# Nanobody substitutions against a bacterial ASCH domain

The target is a bacterial ASCH domain-containing protein, or possibly one domain of it. The site considered here combines loops with short stretches of helix and strand.

Target sequence: MKKYPAISIVSPNGENIARGIKTIEVRSWKPTIDLNTDLVIVENEIFLRGLGQTDPNARAVAIVKIRNIREFTEDDIQAACASYWQEGYYSWELYDIRPLSTKPKVMAKRGIYEVSI

Starting nanobody: QVKLEESGGGLVQAGGSLRLSCAASERIITKYNMAWFRQAPGAEREFVAVILKSGGRTYYADSVKGRFTISRDNAKVTVYLQMNNLKREDTAVYFCAVLRGFPDSDYGDGAEYWGQGTQVTVSS

In silico complex, binder last:
């Protein structure tokens, strides 16, 4: 098993990344990992609203890299699979998207965390 | 604590119109984006429309664009959804919501408080 940084995304947007439909992830914060580093996408079913809340039934669905971090714009709505635009967010441009067919079960957490897959 | 009360639902024939209202218990609607969602039986709750706190800009799901209009009356602390040219697929429970974050990514779906919902039924 290998250790990776991971981020949680609520269904169905993890699968949208794995299928190449969603190529931009939108967050109000910049990632603390270096660009061009492998990042595991974990898809969870429930929203993690509180500090320390987890989802034990999540699945790792893809490994990606982040090419660039820039301001989120209205032109990004479709690629982000988003419903609307709002100022104060960042677009994380994803590339080198590698779907994980085995979809190993992981515990989803908030922020960037470590998984062994 | 925010309380949201939806009203204006009911039975309507296809092609008809309804106006939904969402009364808030506080003047919080000027501080947050306000949205409508809907849930058909056996389906997941889906986004319908949002009105932003700044500038009053609006966004709509593709399925309702051109037919539905979200608006806000800050003096009455009320958000409206005008639904025109209703179709059978618009049948659902409609929920008003307060959004505290971006709905698809950061810290969950963005919706913090939900109303009880109001049923809209579109008949042939």
């Amino acid at each position: 098993m290998k250790k990776y940084p991971a981020i949680s995304i609520v269904s169905p947007n993890g699968e949208n990344i794995a299928r190449g439909i969603k190529t931009i992830e939108v967050r109000s914060w910049k990632p603390t990992i270096d660009l061009n580093t492998d990042l595991v996408i974990v898809e969870n079913e429930i929203f993690l609203r509180g500090l320390g809340q987890t989802d034990p039934n999540a699945r790792a669905v893809a490994i990606v890299k982040i090419r660039n971090i820039r301001e989120f714009t209205e032109d990004d709505i479709q690629a982000a699979c988003a419903s609307y635009w709002q100022e104060g967010y960042y677009s994380w441009e994803l590339y080198d998207i590698r779907p994980l067919s085995t979809k190993p079960k992981v515990m989803a957490k908030r922020g960037i965390y470590e998984v062994s897959i | 604590q925010v309380k949201l009360e939806e009203s204006g639902g009911g039975l309507v024939q296809a092609g008809g119109s309804l106006r939904l209202s969402c009364a808030a218990s506080e003047r919080i609607i000027t501080k947050y984006n306000m949205a409508w969602f809907r849930q058909a039986p056996g389906a997941e709750r889906e986004f319908v429309a949002v009105i932003l706190k700044s500038g009053g800009r609006t966004y709509y799901a593709d399925s309702v664009k051109g037919r539905f209009t979200i608006s806000r009356d800050n003096a009455k602390v009320t958000v409206y959804l005008q639904m025109n040219n209703l179709k059978r697929e618009d049948t659902a429970v409609y929920f008003c919501a307060v959004l505290r974050g971006f709905p698809d990514s950061d810290y969950g779906d963005g919706a913090e408080y939900w109303g009880q919902g109001t049923q809209v039924t579109v008949s042939s």

All structures and binding effects below are computed, and none is measured. Numbering is sequential along each chain, without an antibody scheme. Every substitution is in the nanobody, and each variant is built on and compared with the best design so far.

## CDR2 and CDR3

With L99Q and D109L in CDR3, the nanobody is predicted to bind worse. Neither this variant nor the start is placed reliably on the target, so contacts offer no explanation. The start remains the best design so far.

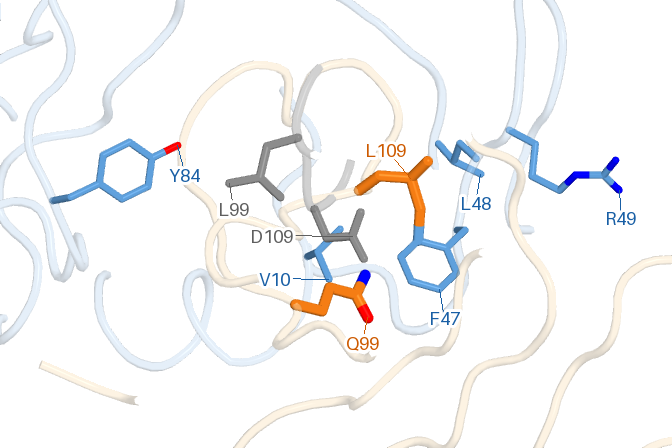
L99Q and D109L near target Phe47, Arg49 and Tyr84, with old side chains gray, new ones orange and target residues blue. In every panel, a dashed line is a polar contact in that particular model; a bond that most other predictions lack is treated as absent in the text.

Y59F in CDR2 and F102P in CDR3 make predicted binding stronger, and both are kept. A defined pose appears, with Phe59 against target Ile77, Tyr84 and Trp85, and Pro102 against target Tyr84, Gln86 and Tyr89. Losing a hydroxyl may suit this largely aromatic patch, and proline may stiffen the loop, but their contributions cannot be separated.

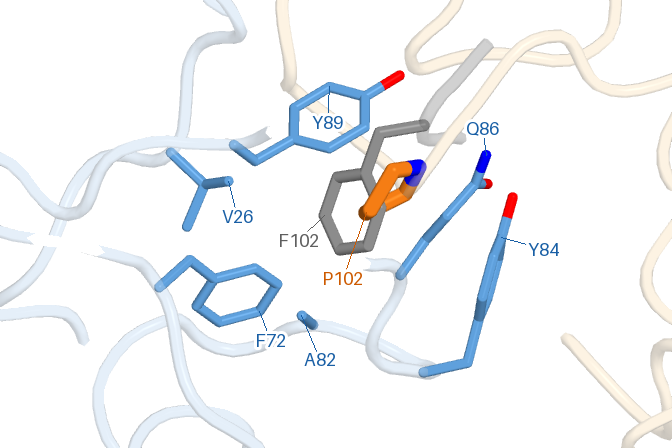
F102P with target Tyr84, Gln86 and Tyr89.

Combining V50F in CDR2 with D106L and G110R in CDR3 makes binding far less likely, by the model. Val50 had rested on target Tyr84, Asp106 grazed target Phe47, and Gly110 had no lasting contact. The pose becomes uncertain, perhaps because a ring at position 50 crowds the tyrosine.

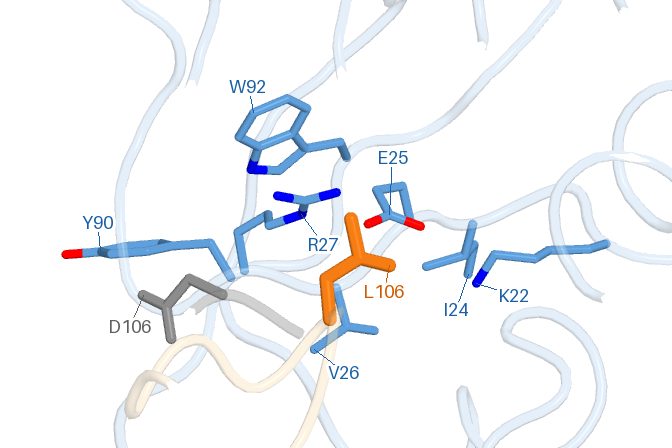
D106L overlaid on the earlier pose, near target Lys22, Glu25 and Val26.

The variant with F59S and the CDR3 substitution Y113W is predicted to bind much worse. It has no dependable placement. Tyr113 made no consistent contact, so removing the ring that covered target Ile77, Tyr84 and Trp85 is the likelier cause.

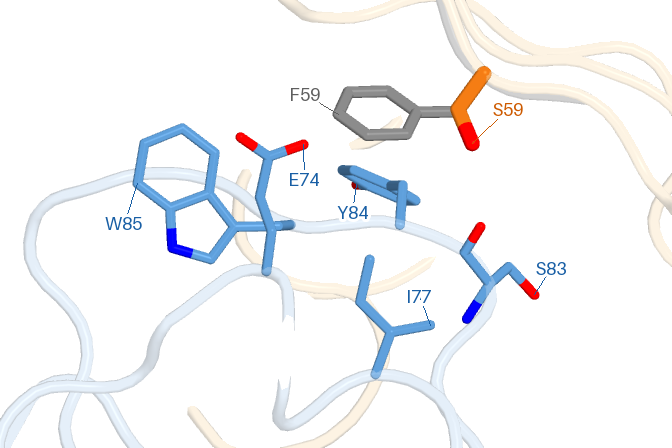
F59S overlaid on the earlier pose, near target Ile77, Tyr84 and Trp85.

For R57I in CDR2 with D104Y and S105R in CDR3, predicted binding is far weaker. Arg57 had formed a salt bridge with target Glu74, Ser105 lay against target Val26, and Asp104 brushed that valine and its neighbours. Isoleucine cannot replace the charge pair, though any of these substitutions could have unsettled the pose.

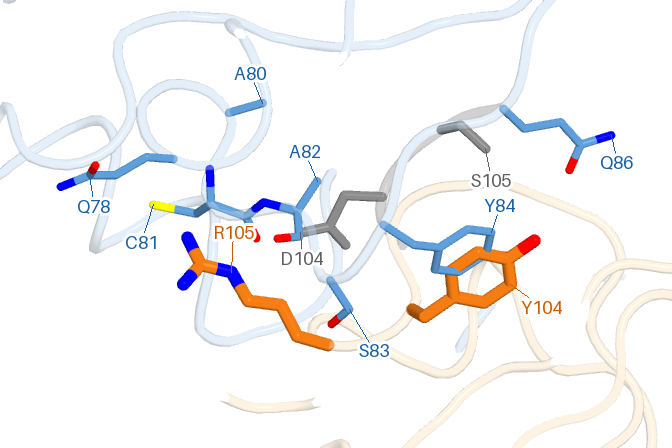
S105R and D104Y overlaid on the earlier pose, near target Ala80, Ala82 and Tyr84.

## The target's Arg49 loop and aromatic patch

D109G in CDR3 is predicted to bind better and is carried forward. Asp109 leaned on target Phe47, whereas Gly109 hydrogen-bonds through its backbone to target Arg49. The pose shifts, bringing Pro102 onto target Phe47 and Pro103 onto target Phe72, while binder Arg100 comes near the like-charged Arg49. Glycine's flexibility may let the loop settle.

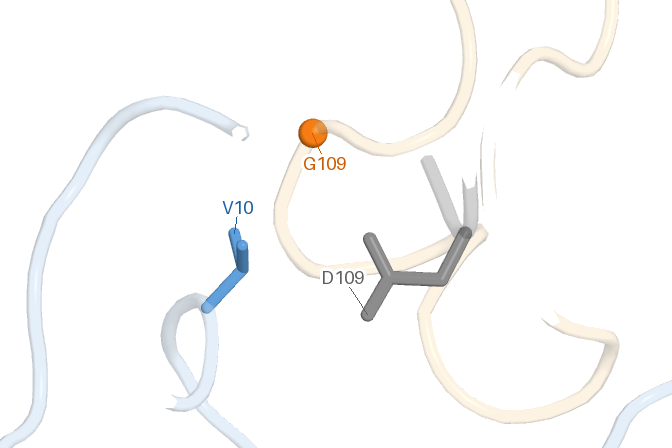
D109G near target Val10, with the old binder overlaid on the new pose.

R57Y, paired with E112N in CDR3, leaves the nanobody much less likely to bind, by the model. Arg57's salt bridge to target Glu74 disappears, as does Glu112's to target Arg49. Tyr57 lies against target Trp85 and Gln86 instead, while binder Leu52 leaves target Tyr84 and Gly109 loses its hydrogen bond. The new packing apparently cannot make up for these losses.

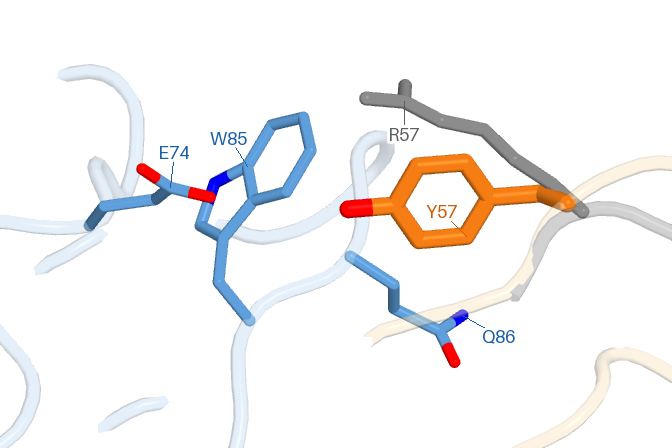
R57Y near target Glu74, Trp85 and Gln86, with the old binder overlaid on the new pose.

G108Q in CDR3 leaves predicted binding about the same and is not kept. Gly108 skimmed target Val10, Ser11 and Glu45, and the glutamine finds no consistent partner.

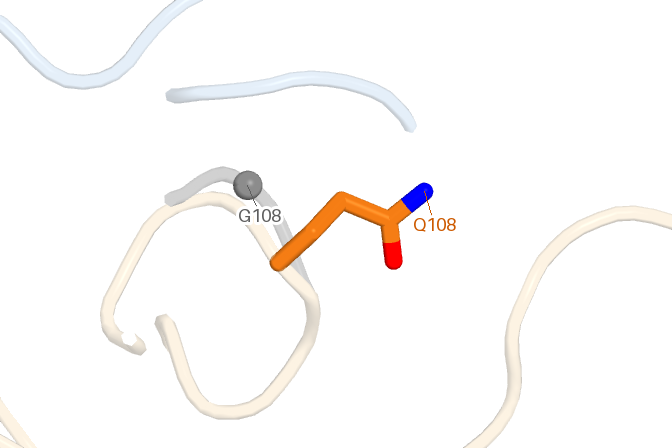
G108Q with the old binder overlaid on the new pose and no target residue close enough to draw.

With F59L, the nanobody is predicted to bind far worse. Phe59 had sat against target Tyr84 and Trp85, and with leucine the model cannot settle on a pose. Since leucine is also hydrophobic, the broad, flat ring probably matters, which fits the serine result too.

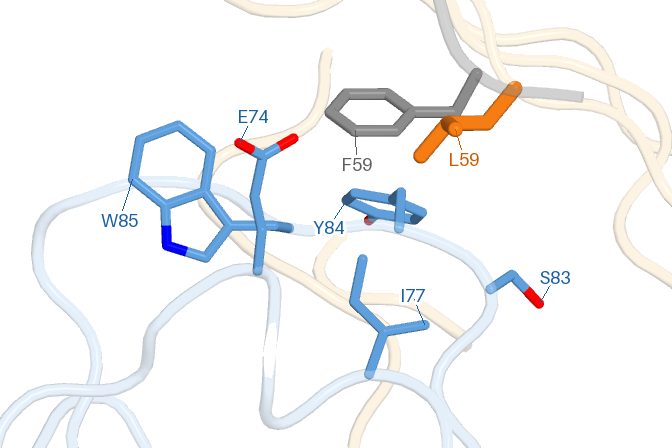
F59L with target Ile77, Tyr84 and Trp85.

R100H and P103I in CDR3 weaken predicted binding sharply. His100 removes the charge repulsion with target Arg49 but makes only glancing contacts. Pro103 had nestled against target Phe72, Tyr84 and Tyr89, with a backbone hydrogen bond to target Ser83, whereas Ile103 moves to target Val26 and Ala82. The pose shifts and binder Asp104 loses its hydrogen bonds to target Asn13 and Val26, suggesting a displaced loop tip.

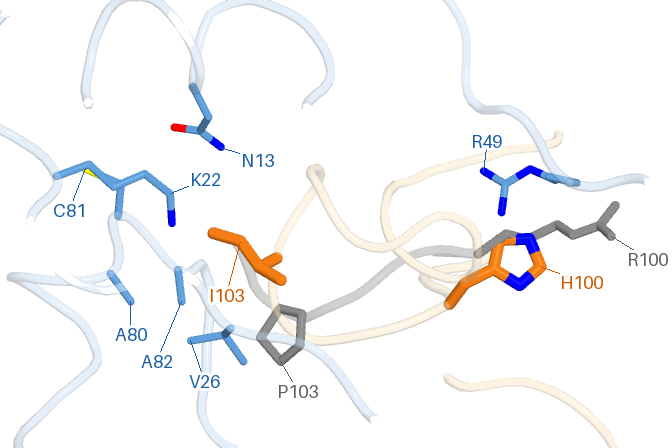
P103I and R100H with target Val26, Arg49 and Ala82.

## Target residues 10 to 13 and Gln86

V50T with the CDR3 substitution Y107R is far less likely to bind, by the model. Val50 had touched target Tyr84 and Tyr107 target Pro12, and the variant cannot be placed with confidence. Both substitutions add polarity at packing contacts, so either could be responsible.

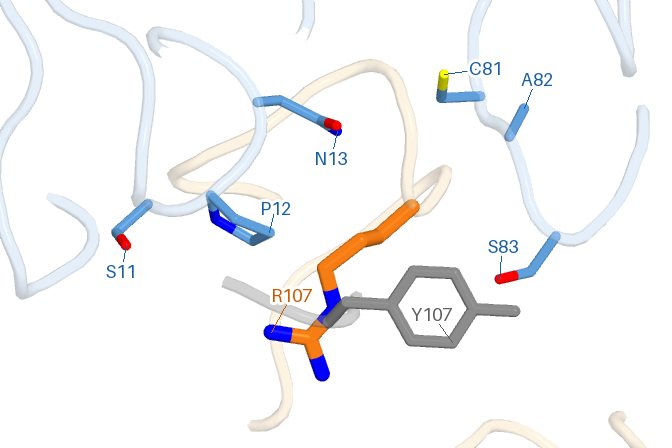
Y107R overlaid on the earlier pose, near target Ser11, Pro12 and Asn13.

Together, D106P, Y107P and G108Q in CDR3 are predicted to bind better, and all are kept. Position 106 trades a hydrogen bond to target Ser83 for packing against target Val10 and Pro12, while position 107 lets go of Pro12. Gln108 now lies against Val10 and hydrogen-bonds to the target's Ser11 backbone. Since G108Q alone made little difference, the prolines may shape the loop so that glutamine can reach.

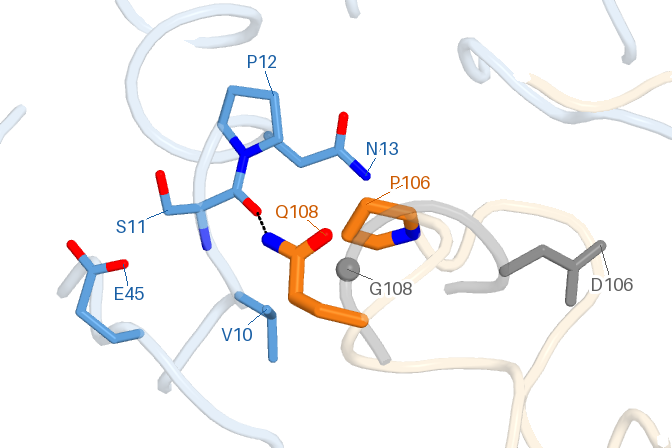
G108Q and D106P near target Val10, Ser11 and Pro12, with the old binder overlaid on the new pose.

Predicted binding is stronger with K53N in CDR2 and G110A in CDR3, and both carry forward. Lys53 only brushed target Gln86, while the shorter Asn53 hydrogen-bonds to it. Ala110 gives up glycine's faint contact with target Arg49. Binder Asn33 and Gln108 also gain hydrogen bonds, to target Tyr84 and the Glu45 backbone respectively. The amide pairing plausibly helps, though it is not tested alone.

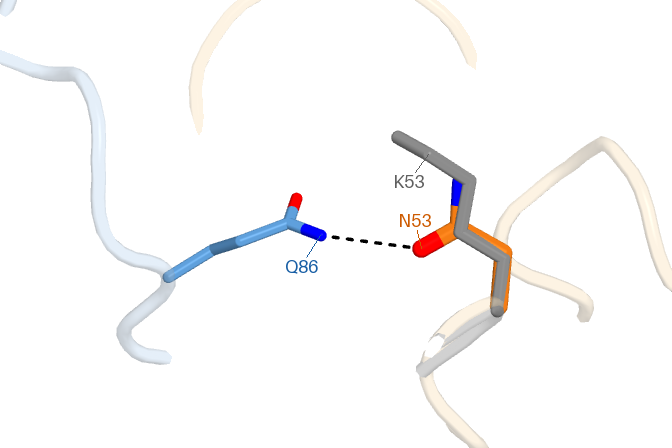
K53N with target Gln86.

## The CDR3 tip and its flanks

P103T is predicted to bind much worse. Threonine holds neither proline's contacts with target Phe72, Tyr84 and Tyr89 nor its backbone bond to Ser83, and the nanobody adopts a different pose. Proline's compact, rigid ring probably both fits these aromatics and sets the backbone.

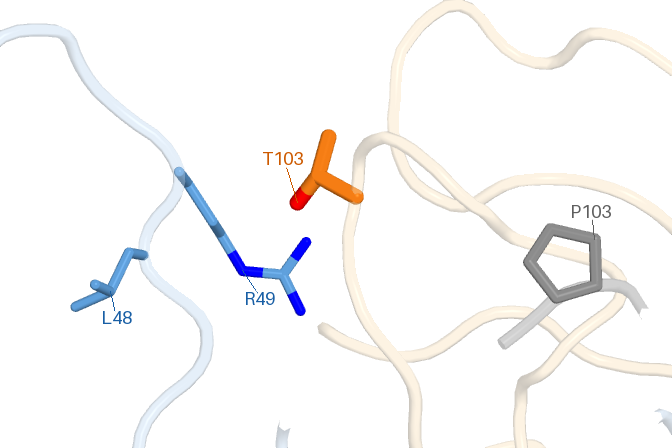
P103T near target Leu48 and Arg49, with the old binder overlaid on the new pose.

N53S with D104G makes binding far less likely, by the model. Ser53 no longer holds target Gln86. Asp104, despite the nearby negative charge of target Glu25, had a salt bridge to target Lys22, a hydrogen bond to the Val26 backbone, and packing against Val26, Ala80 and Ala82. Glycine retains only the backbone bond to target Asn13. Both shortened side chains may contribute.

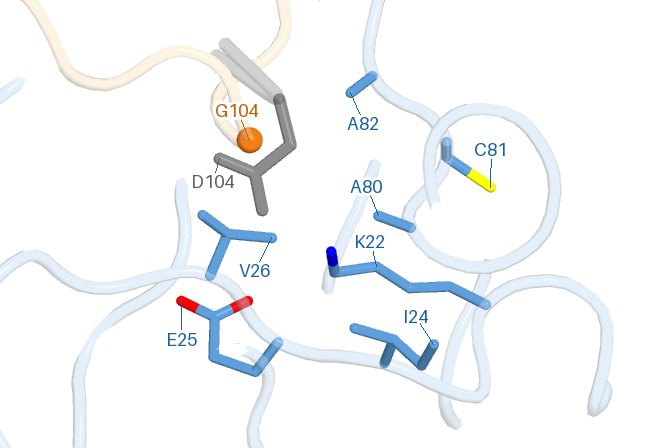
D104G with target Lys22, Glu25, Val26 and Ala82.

With P103W, predicted binding is much weaker. No reliable pose remains to replace proline's fit against target Phe72, Tyr84 and Tyr89. Tryptophan is probably too bulky and, like isoleucine and threonine, lacks proline's backbone constraint.

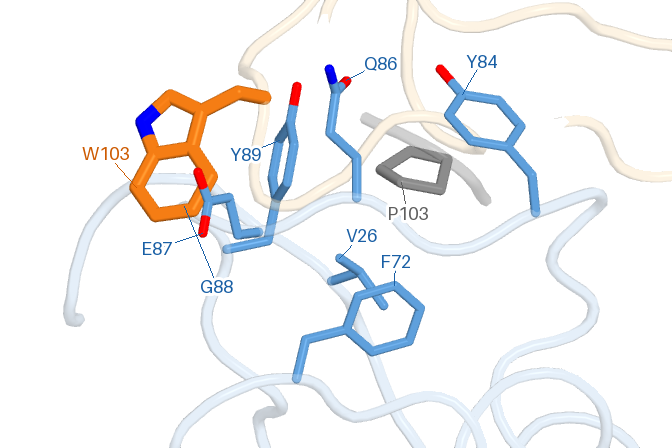
P103W overlaid on the earlier pose, near target Phe72, Tyr84 and Tyr89.

P106D with Q108P is predicted to bind far worse, and its placement is uncertain. Pro106 had covered target Val10, Ser11 and Pro12, while Gln108 hydrogen-bonded to the target backbone at Ser11 and Glu45. Proline cannot donate those bonds. Earlier designs held a pose with Asp106, so aspartate alone may not explain the loss.

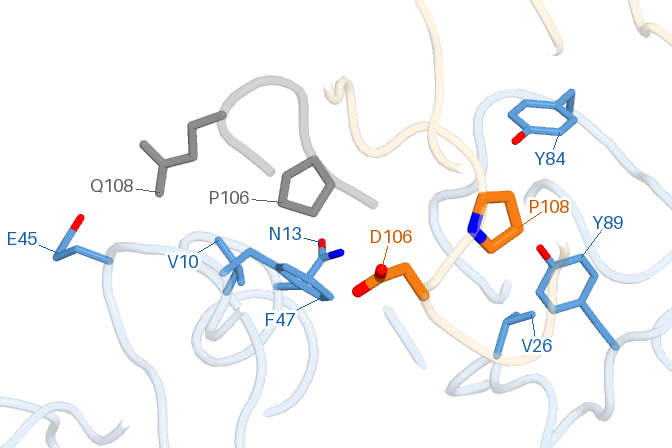
Q108P and P106D overlaid on the earlier pose, near target Val10, Glu45 and Phe47.

## What this target wants from a binder

The best design overall carries K53N, Y59F, F102P, D106P, Y107P, G108Q, D109G and G110A. It is predicted to bind far better than the start, with a confidently modelled interface.

Final nanobody: QVKLEESGGGLVQAGGSLRLSCAASERIITKYNMAWFRQAPGAEREFVAVILNSGGRTFYADSVKGRFTISRDNAKVTVYLQMNNLKREDTAVYFCAVLRGPPDSPPQGAAEYWGQGTQVTVSS

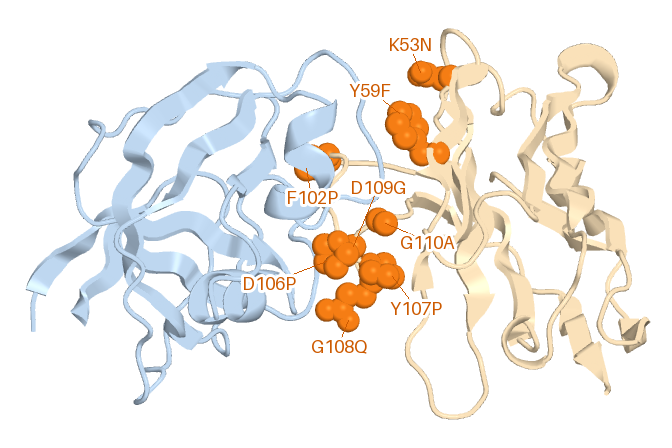
The final complex, with the target pale blue, the binder pale orange and side chains that differ from the start as orange spheres.

The predictions favor close packing around target Tyr84, supplied by binder Val50, Leu52, Phe59, Leu99 and Pro103. Single substitutions give the clearest support to an aromatic ring at binder position 59, proline at 103 and glycine at 109.

On less direct evidence, they favor binder prolines at 102, against target Val26 and Tyr89, and at 106, against target Val10 to Pro12. They also favor binder amides at 53 and 108, reaching target Gln86 and the Ser11 and Glu45 backbone. Charges pair binder Arg57 with target Glu74, binder Asp104 with target Lys22, and binder Glu112 with target Arg49.

The models argue against removing the ring at 59, replacing Pro103, or giving up those salt bridges. Bulk or polarity at position 50 also looks unfavorable, though both were tried only alongside other substitutions.